A histidine on one of the target's helices marks this site, a polar ring among mostly nonpolar neighbours. The target is an HTH araC/xylS-type domain-containing protein from Gammaproteobacteria, and the binder is a 122-residue nanobody. Nothing here has been tested at the bench: all structures and effects on binding are computed.

Target sequence: MQPRPIAETSSPFPSPTQGLDWGNDHHHARIANVLRHMQAHFAEPLDINALADIASMSQSSLHQHFNAVTNASPLQYIKAIRLHRAQHLLSDSQLSVSEAAWEAGYQSLSQFSREYKRLFGDVPSRAVGSVVG

Starting nanobody: QVQLQESGGGLVQAGGSLRLSCAASGNLSKFLSVGWYRQAPGKEREFVAGIVVGIFTYYADSVKGRFTISRDNAKNTVYLQMNSLKPEDTAVYYCAVSDELVLRNPEDYDYWGQGTQVTVSS

The predicted pose of the binder on its target:
Amino acid sequence: MQPRPIAETSSPFPSPTQGLDWGNDHHHARIANVLRHMQAHFAEPLDINALADIASMSQSSLHQHFNAVTNASPLQYIKAIRLHRAQHLLSDSQLSVSEAAWEAGYQSLSQFSREYKRLFGDVPSRAVGSVVG
Amino acid sequence: QVQLQESGGGLVQAGGSLRLSCAASGNLSKFLSVGWYRQAPGKEREFVAGIVVGIFTYYADSVKGRFTISRDNAKNTVYLQMNSLKPEDTAVYYCAVSDELVLRNPEDYDYWGQGTQVTVSS
């Protein structure tokens, strides 16, 4: 079962280029395309080869330039996307914890709860109907 | 490994603005999470604002819409722009970083600055 693509709703994310340090790197358009792809497909398994192809870069070059823009690896970035989405789903919709985890791309509630708590400091069940901080 | 130094604090009248800076001696680009915390006398240190993976920003409800966190990796510096300041914002402000995906628990941050005092008079 595939999660719903983000393109079916208005994006809950900041613009992929907003607030990032692009500097004078002419690779910024390529990384912006990677970020847009990841935000549209965050609930699918991470495919580093596909991202490198989108960027027209080697995997090594992708990791280097991706980190320069985001301060993260692609794997770390997709975890942040999924948790960010889940937090907004819990506070802004009437989804249960399990529904929010599923929509965010998690297949394990225990993994979701652990990672959510590590980032946000509290278990997902306390975020239901709460103000997003 | 990394040393953090806050600056830009001071005395300001209510309604005023301040911009805090947190200069790092090391490479900030290796840290996944960056945050600002504050501690008023007699209170616990509390979360103010954070950046996760360079793009997702989060704010405490009490400062949302008034404060803006930003990061400049080329200058190895994190900023907190503080507008519409209130006496309740009076505190020592600390910056902190972690190489893990963390945000709201101060115990999860590996490196802290020494703090800068912000005092907002009425």
């Amino acid at each position: 079962m595939q999660p719903r693509p983000i393109a079916e709703t208005s994006s809950p994310f900041p613009s992929p280029t907003q607030g990032l340090d692009w500097g004078n790197d002419h690779h910024h358009a390529r990384i912006a395309n990677v970020l847009r792809h990841m935000q549209a497909h965050f609930a699918e398994p991470l495919d580093i080869n596909a991202l490198a192809d989108i960027a027209s870069m080697s995997q090594s070059s992708l990791h280097q330039h991706f980190n320069a823009v985001t301060n993260a690896s692609p794997l770390q970035y997709i975890k942040a996307i999924r948790l960010h989405r889940a937090q907004h789903l819990l506070s802004d919709s009437q989804l249960s914890v399990s529904e929010a985890a599923w929509e965010a791309g998690y297949q394990s509630l225990s993994q979701f709860s652990r990672e959510y708590k590590r980032l946000f400091g509290d278990v997902p069940s306390r975020a239901v109907g709460s103000v997003v901080g | 490994q990394v040393q953090l130094q806050e600056s830009g604090g001071g005395l300001v009248q209510a309604g005023g603005s301040l911009r805090l800076s947190c200069a790092a001696s090391g490479n900030l680009s290796k840290f996944l999470s960056v945050g600002w915390y504050r501690q008023a006398p007699g209170k616990e240190r509390e979360f103010v604002a954070g950046i996760v993976v360079g793009i997702f920003t989060y704010y405490a409800d009490s400062v949302k819409g008034r404060f803006t966190i930003s990061r400049d990796n080329a200058k190895n510096t994190v900023y907190l722009q503080m507008n519409s300041l209130k006496p309740e914002d009076t505190a020592v402000y600390y910056c902190a970083v972690s190489d893990e995906l963390v945000l709201r628990n101060p115990e999860d941050y590996d490196y802290w600055g020494q703090g800068t005092q912000v005092t907002v008079s009425s």

Numbering runs sequentially along each chain and follows no antibody scheme. At the start, the histidine, target H84, meets F56 and Y58 of the nanobody's CDR2. In CDR3, L101 rests against target K79, A80 and L119, while E100 forms a salt bridge with target R118. L32 of CDR1 touches target A72 and Q76, and framework residues R71 and N73 reach target N71. Each round mutates the working design, the best nanobody so far.

Round 1 tries L101I in CDR3, and predicted binding is far weaker. Leucine lies against target K79, A80 and L119; isoleucine keeps L119 but trades the others for target Q76. The side chains are equally large and both nonpolar, so shape is the likely issue: branching next to the backbone may keep isoleucine from reaching as far. L101 stays.

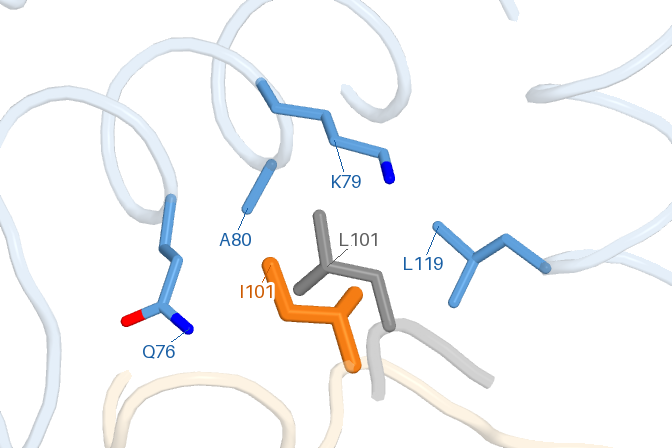
L101I beside target Q76, K79, A80 and L119, with the old side chain in gray, the new one in orange and target residues in blue. These views use one predicted model apiece and draw its polar contacts as dashes; the discussion ignores those that don't recur across predictions.

Round 2, Y58H in CDR2, brings a predicted gain. Like tyrosine, histidine hydrogen-bonds to target H84 and leans on target F120, though here it no longer packs against H84. The smaller ring may fit the hydrogen bond and the aromatic contact together more comfortably. Y58H enters the working design.

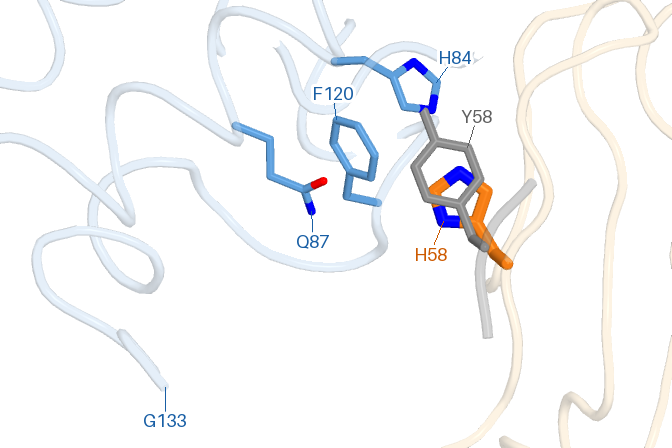
Y58H with target H84, Q87, F120 and G133.

In round 3, G54P+H58N ranks far lower. Beforehand, binder G54 grazes target L20, T70 and N71, and binder H58 engages target H84 and F120. The variant cannot be placed on the target with confidence, so there are no new contacts to read, and this round cannot divide the blame. The pair is dropped.

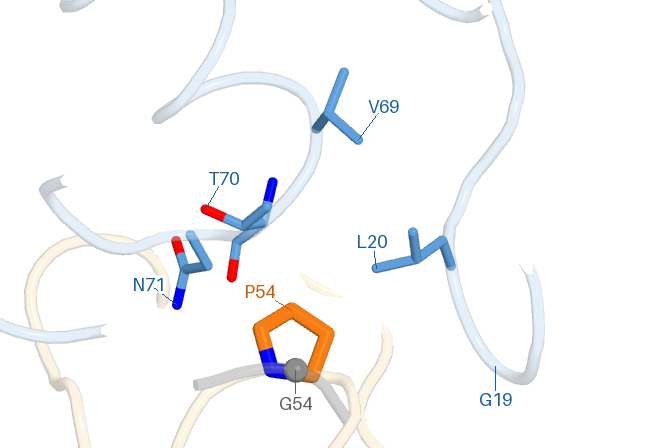
G54P near target G19, L20, V69, T70 and N71.

Round 4 takes G54P alone, which is predicted to be harmless. Proline settles against target L20 and T70, which glycine only brushes. Binder L32 picks up target N71, while binder V53 loses target A72. The loop seems to accept a rigid residue here, which points to H58N, alone or in combination, for the previous loss. The working design keeps G54.

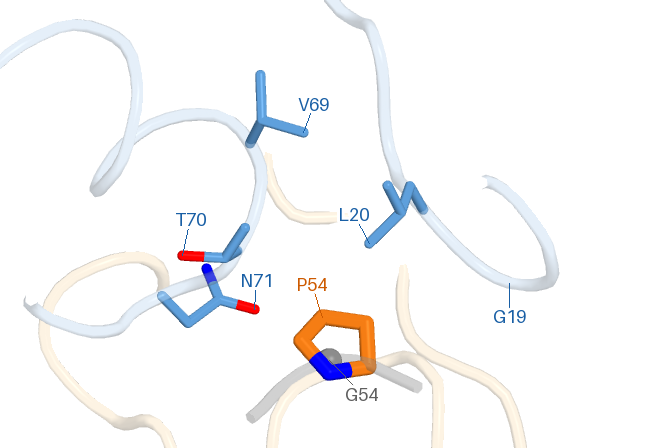
G54P among target G19, L20, V69, T70 and N71.

With G54P+Y109M in round 5, predicted binding is stronger. Proline now lies on target T70 and N71, and binder R104 gains a backbone-to-backbone hydrogen bond with target L119. Binder V53 and F56 lose target A72 and P14 respectively, and binder R71 loses a hydrogen bond to target N71. Since proline alone is neutral, Y109M makes the difference, at least alongside it. Neither tyrosine nor methionine at this CDR3 position holds a lasting target contact, so the effect may be indirect, through loop shape. Both mutations carry forward.

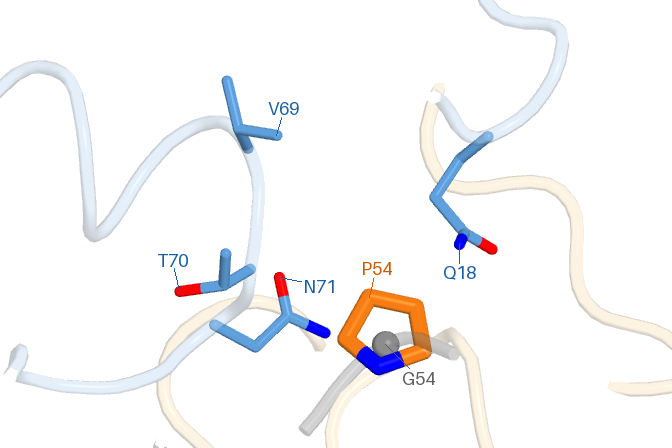
G54P next to target Q18, V69, T70 and N71.

Round 6 pairs L32F+L103T, for a large predicted loss. In CDR1, phenylalanine touches target A72 and Q76 just as leucine does. In CDR3, threonine replaces a glancing contact with a hydrogen bond to the backbone of target L119, but binder R104 loses its own backbone bond to that residue and picks up target G121. The exchange may be a poor one, or the new ring too bulky; the causes cannot be separated. Neither mutation is kept.

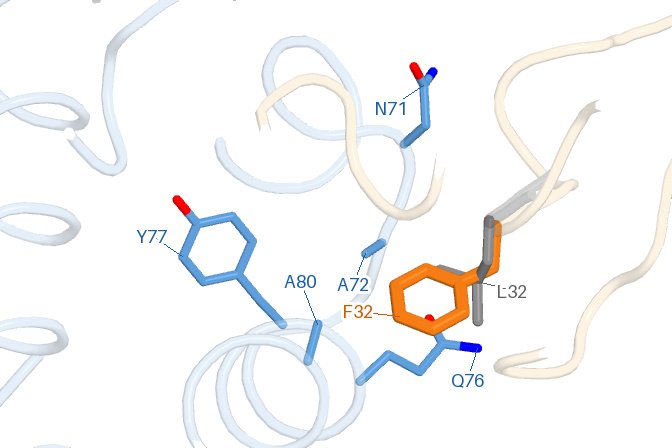
L32F with target N71, A72, Q76, Y77 and A80.

H58N by itself, in round 7, ranks lower. Asparagine preserves the hydrogen bond to target H84 but gives up the ring's packing against target H84 and F120. Binder F56 gains target Y77, and binder L101 loses target A80. In this background, the hydrogen bond apparently does not replace everything a ring provides. H58 remains.

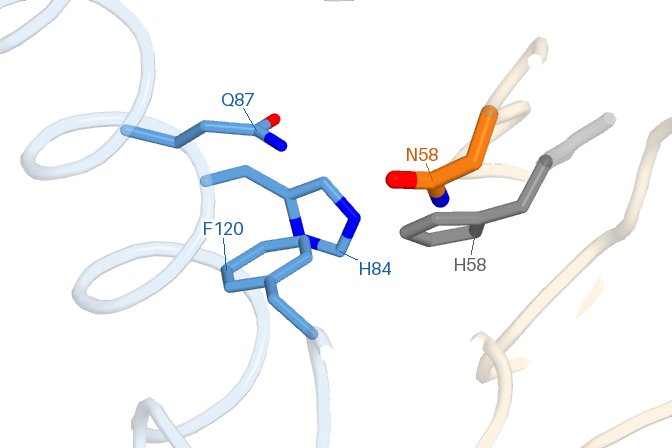
H58N facing target H84, Q87 and F120.

Round 8 tests F56L, which is predicted to be harmful. Leucine still covers target A80, I81 and H84 but no longer reaches target F13. Although binder P54 gains target L20, binder V52 leaves target L119 and binder H58 loses its hydrogen bond to target H84. The broad phenyl ring probably both fills this patch and steadies its neighbours, and it stays.

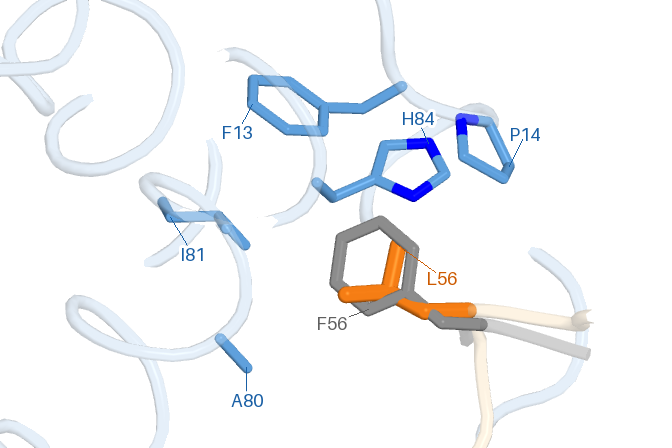
F56L against target F13, P14, A80, I81 and H84.

Round 9 combines V53G+I55V+R104Y and ranks higher. Both CDR2 side chains shrink to faint contacts, position 53 giving up its packing on target Y77 and A80, and position 55 on target Y77. Binder P54 shifts from target N71 onto that tyrosine. In CDR3, Y104 keeps arginine's backbone bond to target L119 and its contact with target F120. Binder L101 gains target L83 and binder R71 gains target N71, while binder V52 loses target L119. A trimmer CDR2 may let the interface settle, but no single mutation can be credited. All three join the working design.

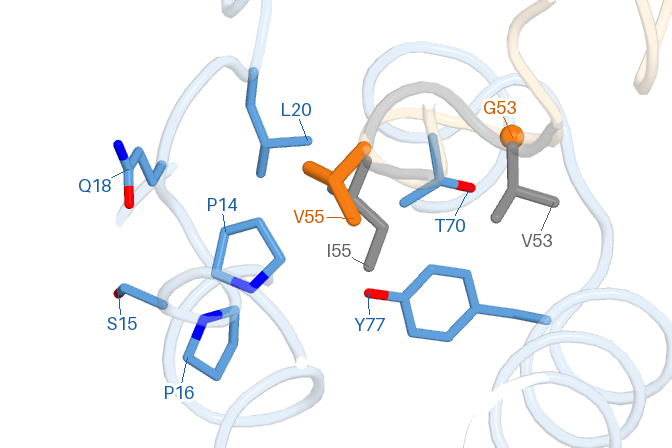
I55V and V53G near target P14, S15, P16, Q18, L20, T70 and Y77.

For F31A+L101R in round 10, predicted binding is far weaker, and no reliable pose emerges. Binder F31 only skims target N71, whereas binder L101 nestles among target K79, A80, L83 and L119. Putting a positive charge in that greasy hollow, next to a lysine, is the likelier cause, though it is not isolated. The pair is discarded.

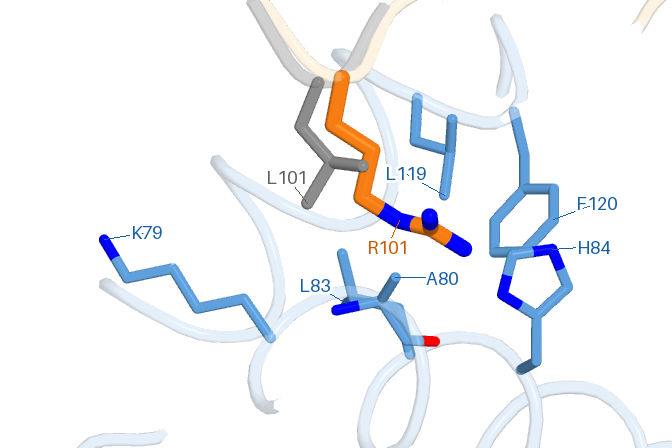
L101R, with the variant laid onto the earlier design's pose, amid target K79, A80, L83, H84, L119 and F120.

Round 11, K30R+H58N+E107R, ranks about level. Binder positions 30 and 107 have no lasting target contact before or after. Asparagine again keeps the hydrogen bond to target H84 and loses the ring's packing. Meanwhile, binder S29 gains a backbone hydrogen bond to target N71, and binder Y104 packs against target L119. These may offset the loss, or the ring may matter less in this background. The working design is unchanged.

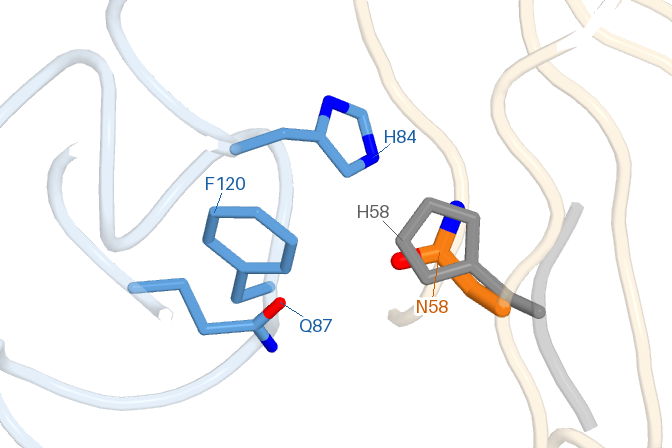
H58N alongside target H84, Q87 and F120.

In round 12, K30R+T57P+H58N leaves predicted binding much the same. Binder positions 30 and 57 make no steady target contact in either form, and N58 retains only its hydrogen bond to target H84. The bond from binder S29 to target N71 reappears, while binder P54 and L101 lose target Y77 and L83 respectively. K30R is common to both neutral H58N combinations and might compensate, but it is not tested alone. Nothing carries forward.

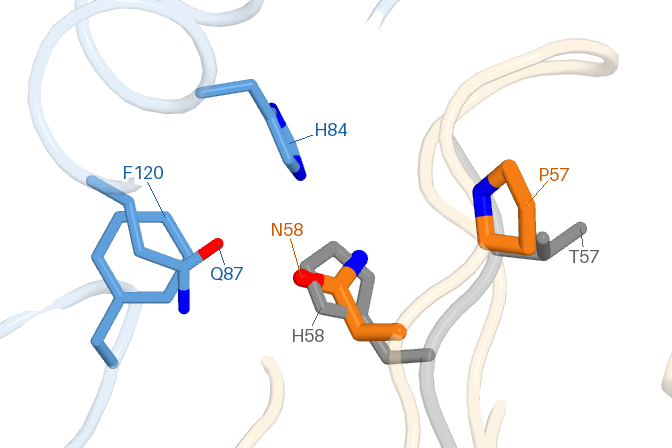
H58N and T57P with target H84, Q87 and F120.

Round 13 places S29F in CDR1, a predicted loss. Phenylalanine, like serine, only brushes target N67 and N71. However, binder R71 and N73 both lose their hold on target N71, and binder L101 slips off target L83. The added bulk seems to disturb existing contacts while supplying little of its own, so S29 is retained.

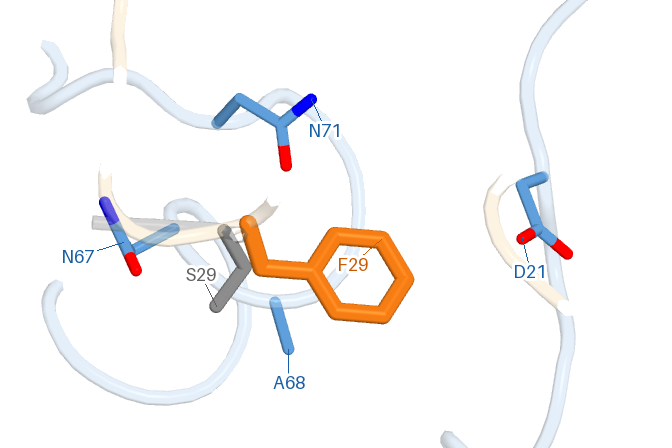
S29F near target D21, N67, A68 and N71.

F31M, in round 14, is predicted to be harmless. Either side chain makes only passing contact with target N71, and the other contacts hold. This suggests that the interface does not need a ring here. The working design keeps F31.

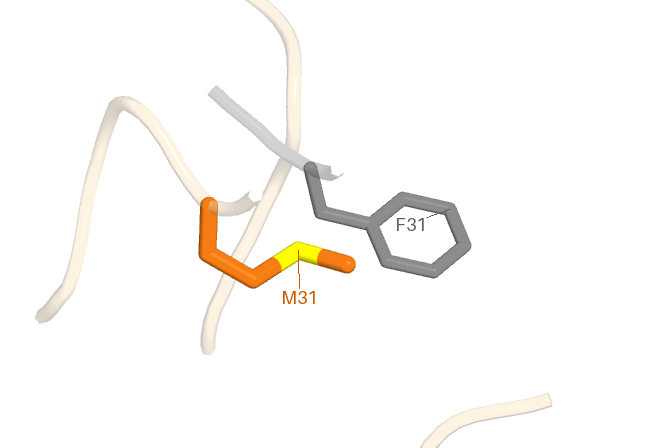
F31M, with no target residue near enough to be drawn.

Round 15 tries F56L+E100Y, which ranks far lower. Leucine meets the same target residues as phenylalanine: Y77, A80, I81 and H84. Tyrosine, lacking glutamate's charge, turns the salt bridge with target R118 into a marginal contact, and binder L32 loses target A72. F56L alone is harmful in round 8, so the missing charge pair plausibly deepens that loss, although the backgrounds differ. Both mutations are set aside.

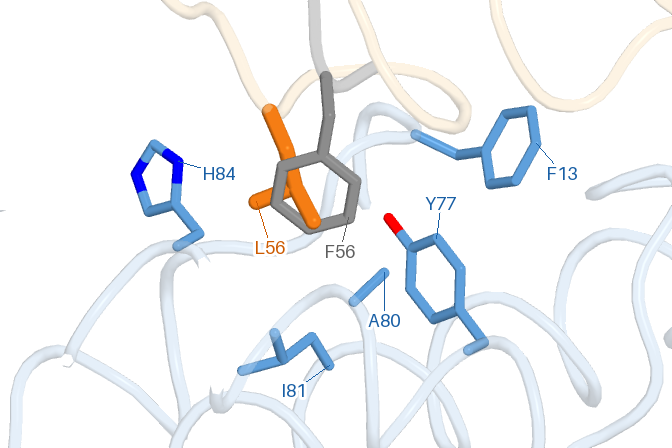
F56L beside target F13, Y77, A80, I81 and H84.

V52I+G53S+D99I, in round 16, gives a large predicted loss. In the working design, V52 and G53 touch the target only lightly, and D99 makes a backbone hydrogen bond to target Q76. The variant has no dependable pose, so its contacts cannot explain the result. Crowding in CDR2 and a reshaped CDR3 are both possible, and none of the mutations is adopted.

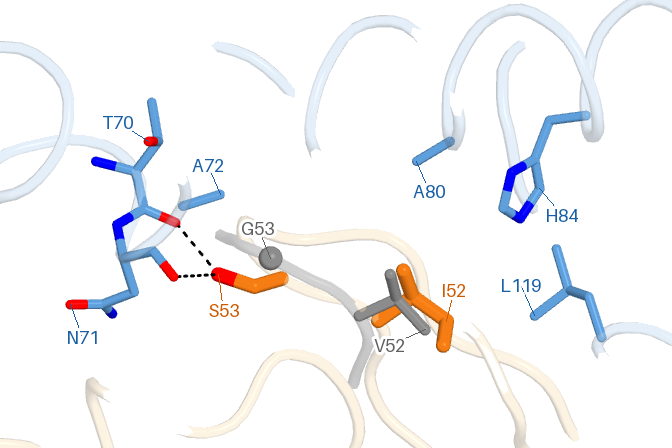
G53S and V52I with target T70, N71, A72, A80, H84 and L119.

Round 17 tests L101Q, and predicted binding is weaker. Glutamine keeps contact with target A80 and L119 and adds a hydrogen bond to the backbone of A80, but it loses target K79 and L83. The new bond probably cannot pay for the lost packing and for taking an amide out of water. As with isoleucine and arginine, the result suggests a hollow suited to leucine's shape and nonpolar surface. L101 stays.

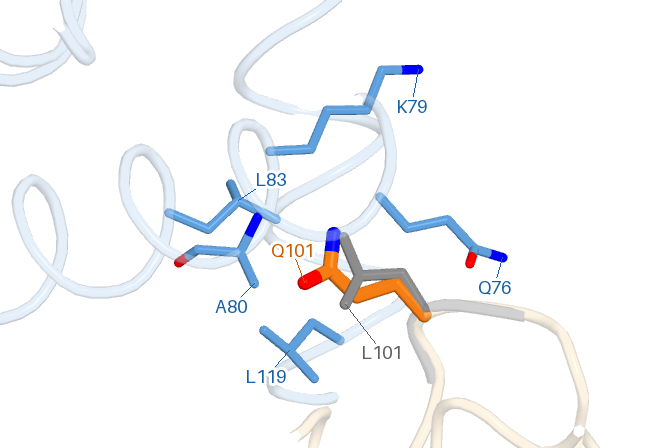
L101Q among target Q76, K79, A80, L83 and L119.

The best design overall is the one from round 9. It carries V53G+G54P+I55V+Y58H+R104Y+Y109M, ranks far higher than the start, and has a confidently predicted interface.

Final nanobody: QVQLQESGGGLVQAGGSLRLSCAASGNLSKFLSVGWYRQAPGKEREFVAGIVGPVFTHYADSVKGRFTISRDNAKNTVYLQMNSLKPEDTAVYYCAVSDELVLYNPEDMDYWGQGTQVTVSS

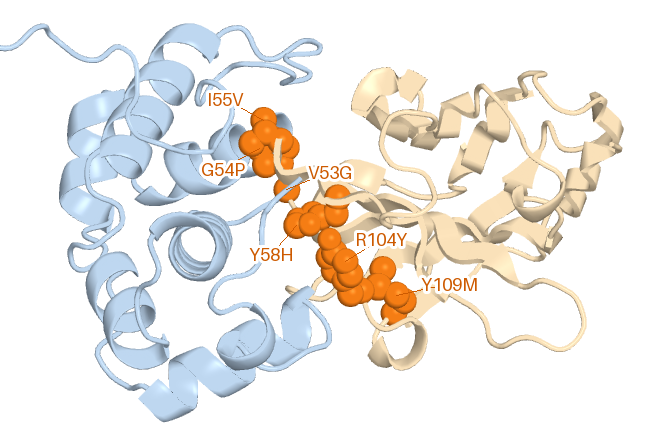
The whole final complex, with the target in pale blue, the binder in pale orange and the side chains that differ from the start as orange spheres.

Against this target, the predictions favor well-fitted nonpolar side chains flanked by specific polar contacts. Binder position 101 prefers leucine, set among target K79, A80, L83 and L119, and position 56 prefers phenylalanine, spread over target Y77, A80, I81 and H84. At binder position 58, histidine both hydrogen-bonds to target H84 and packs against target F120; asparagine keeps pace only in combinations on a later background. The best design also retains the salt bridge from binder E100 to target R118, the backbone bond from binder Y104 to target L119, binder L32 on target A72 and Q76, and the framework's hold on target N71. A compact G53, P54 and V55 stretch suits CDR2, though its parts earn no separate credit, and binder M109 appears to help without steady target contact.

The predictions argue against a β-branched or polar side chain at binder position 101, shrinking F56 to leucine, and adding a bulky ring at 29. On the weaker evidence of combined mutations, they also disfavor a charge at 101, removing the acid at 100, and enlarging 52 and 53. A new hydrogen bond is not expected to help when it comes at the cost of existing packing or backbone pairing.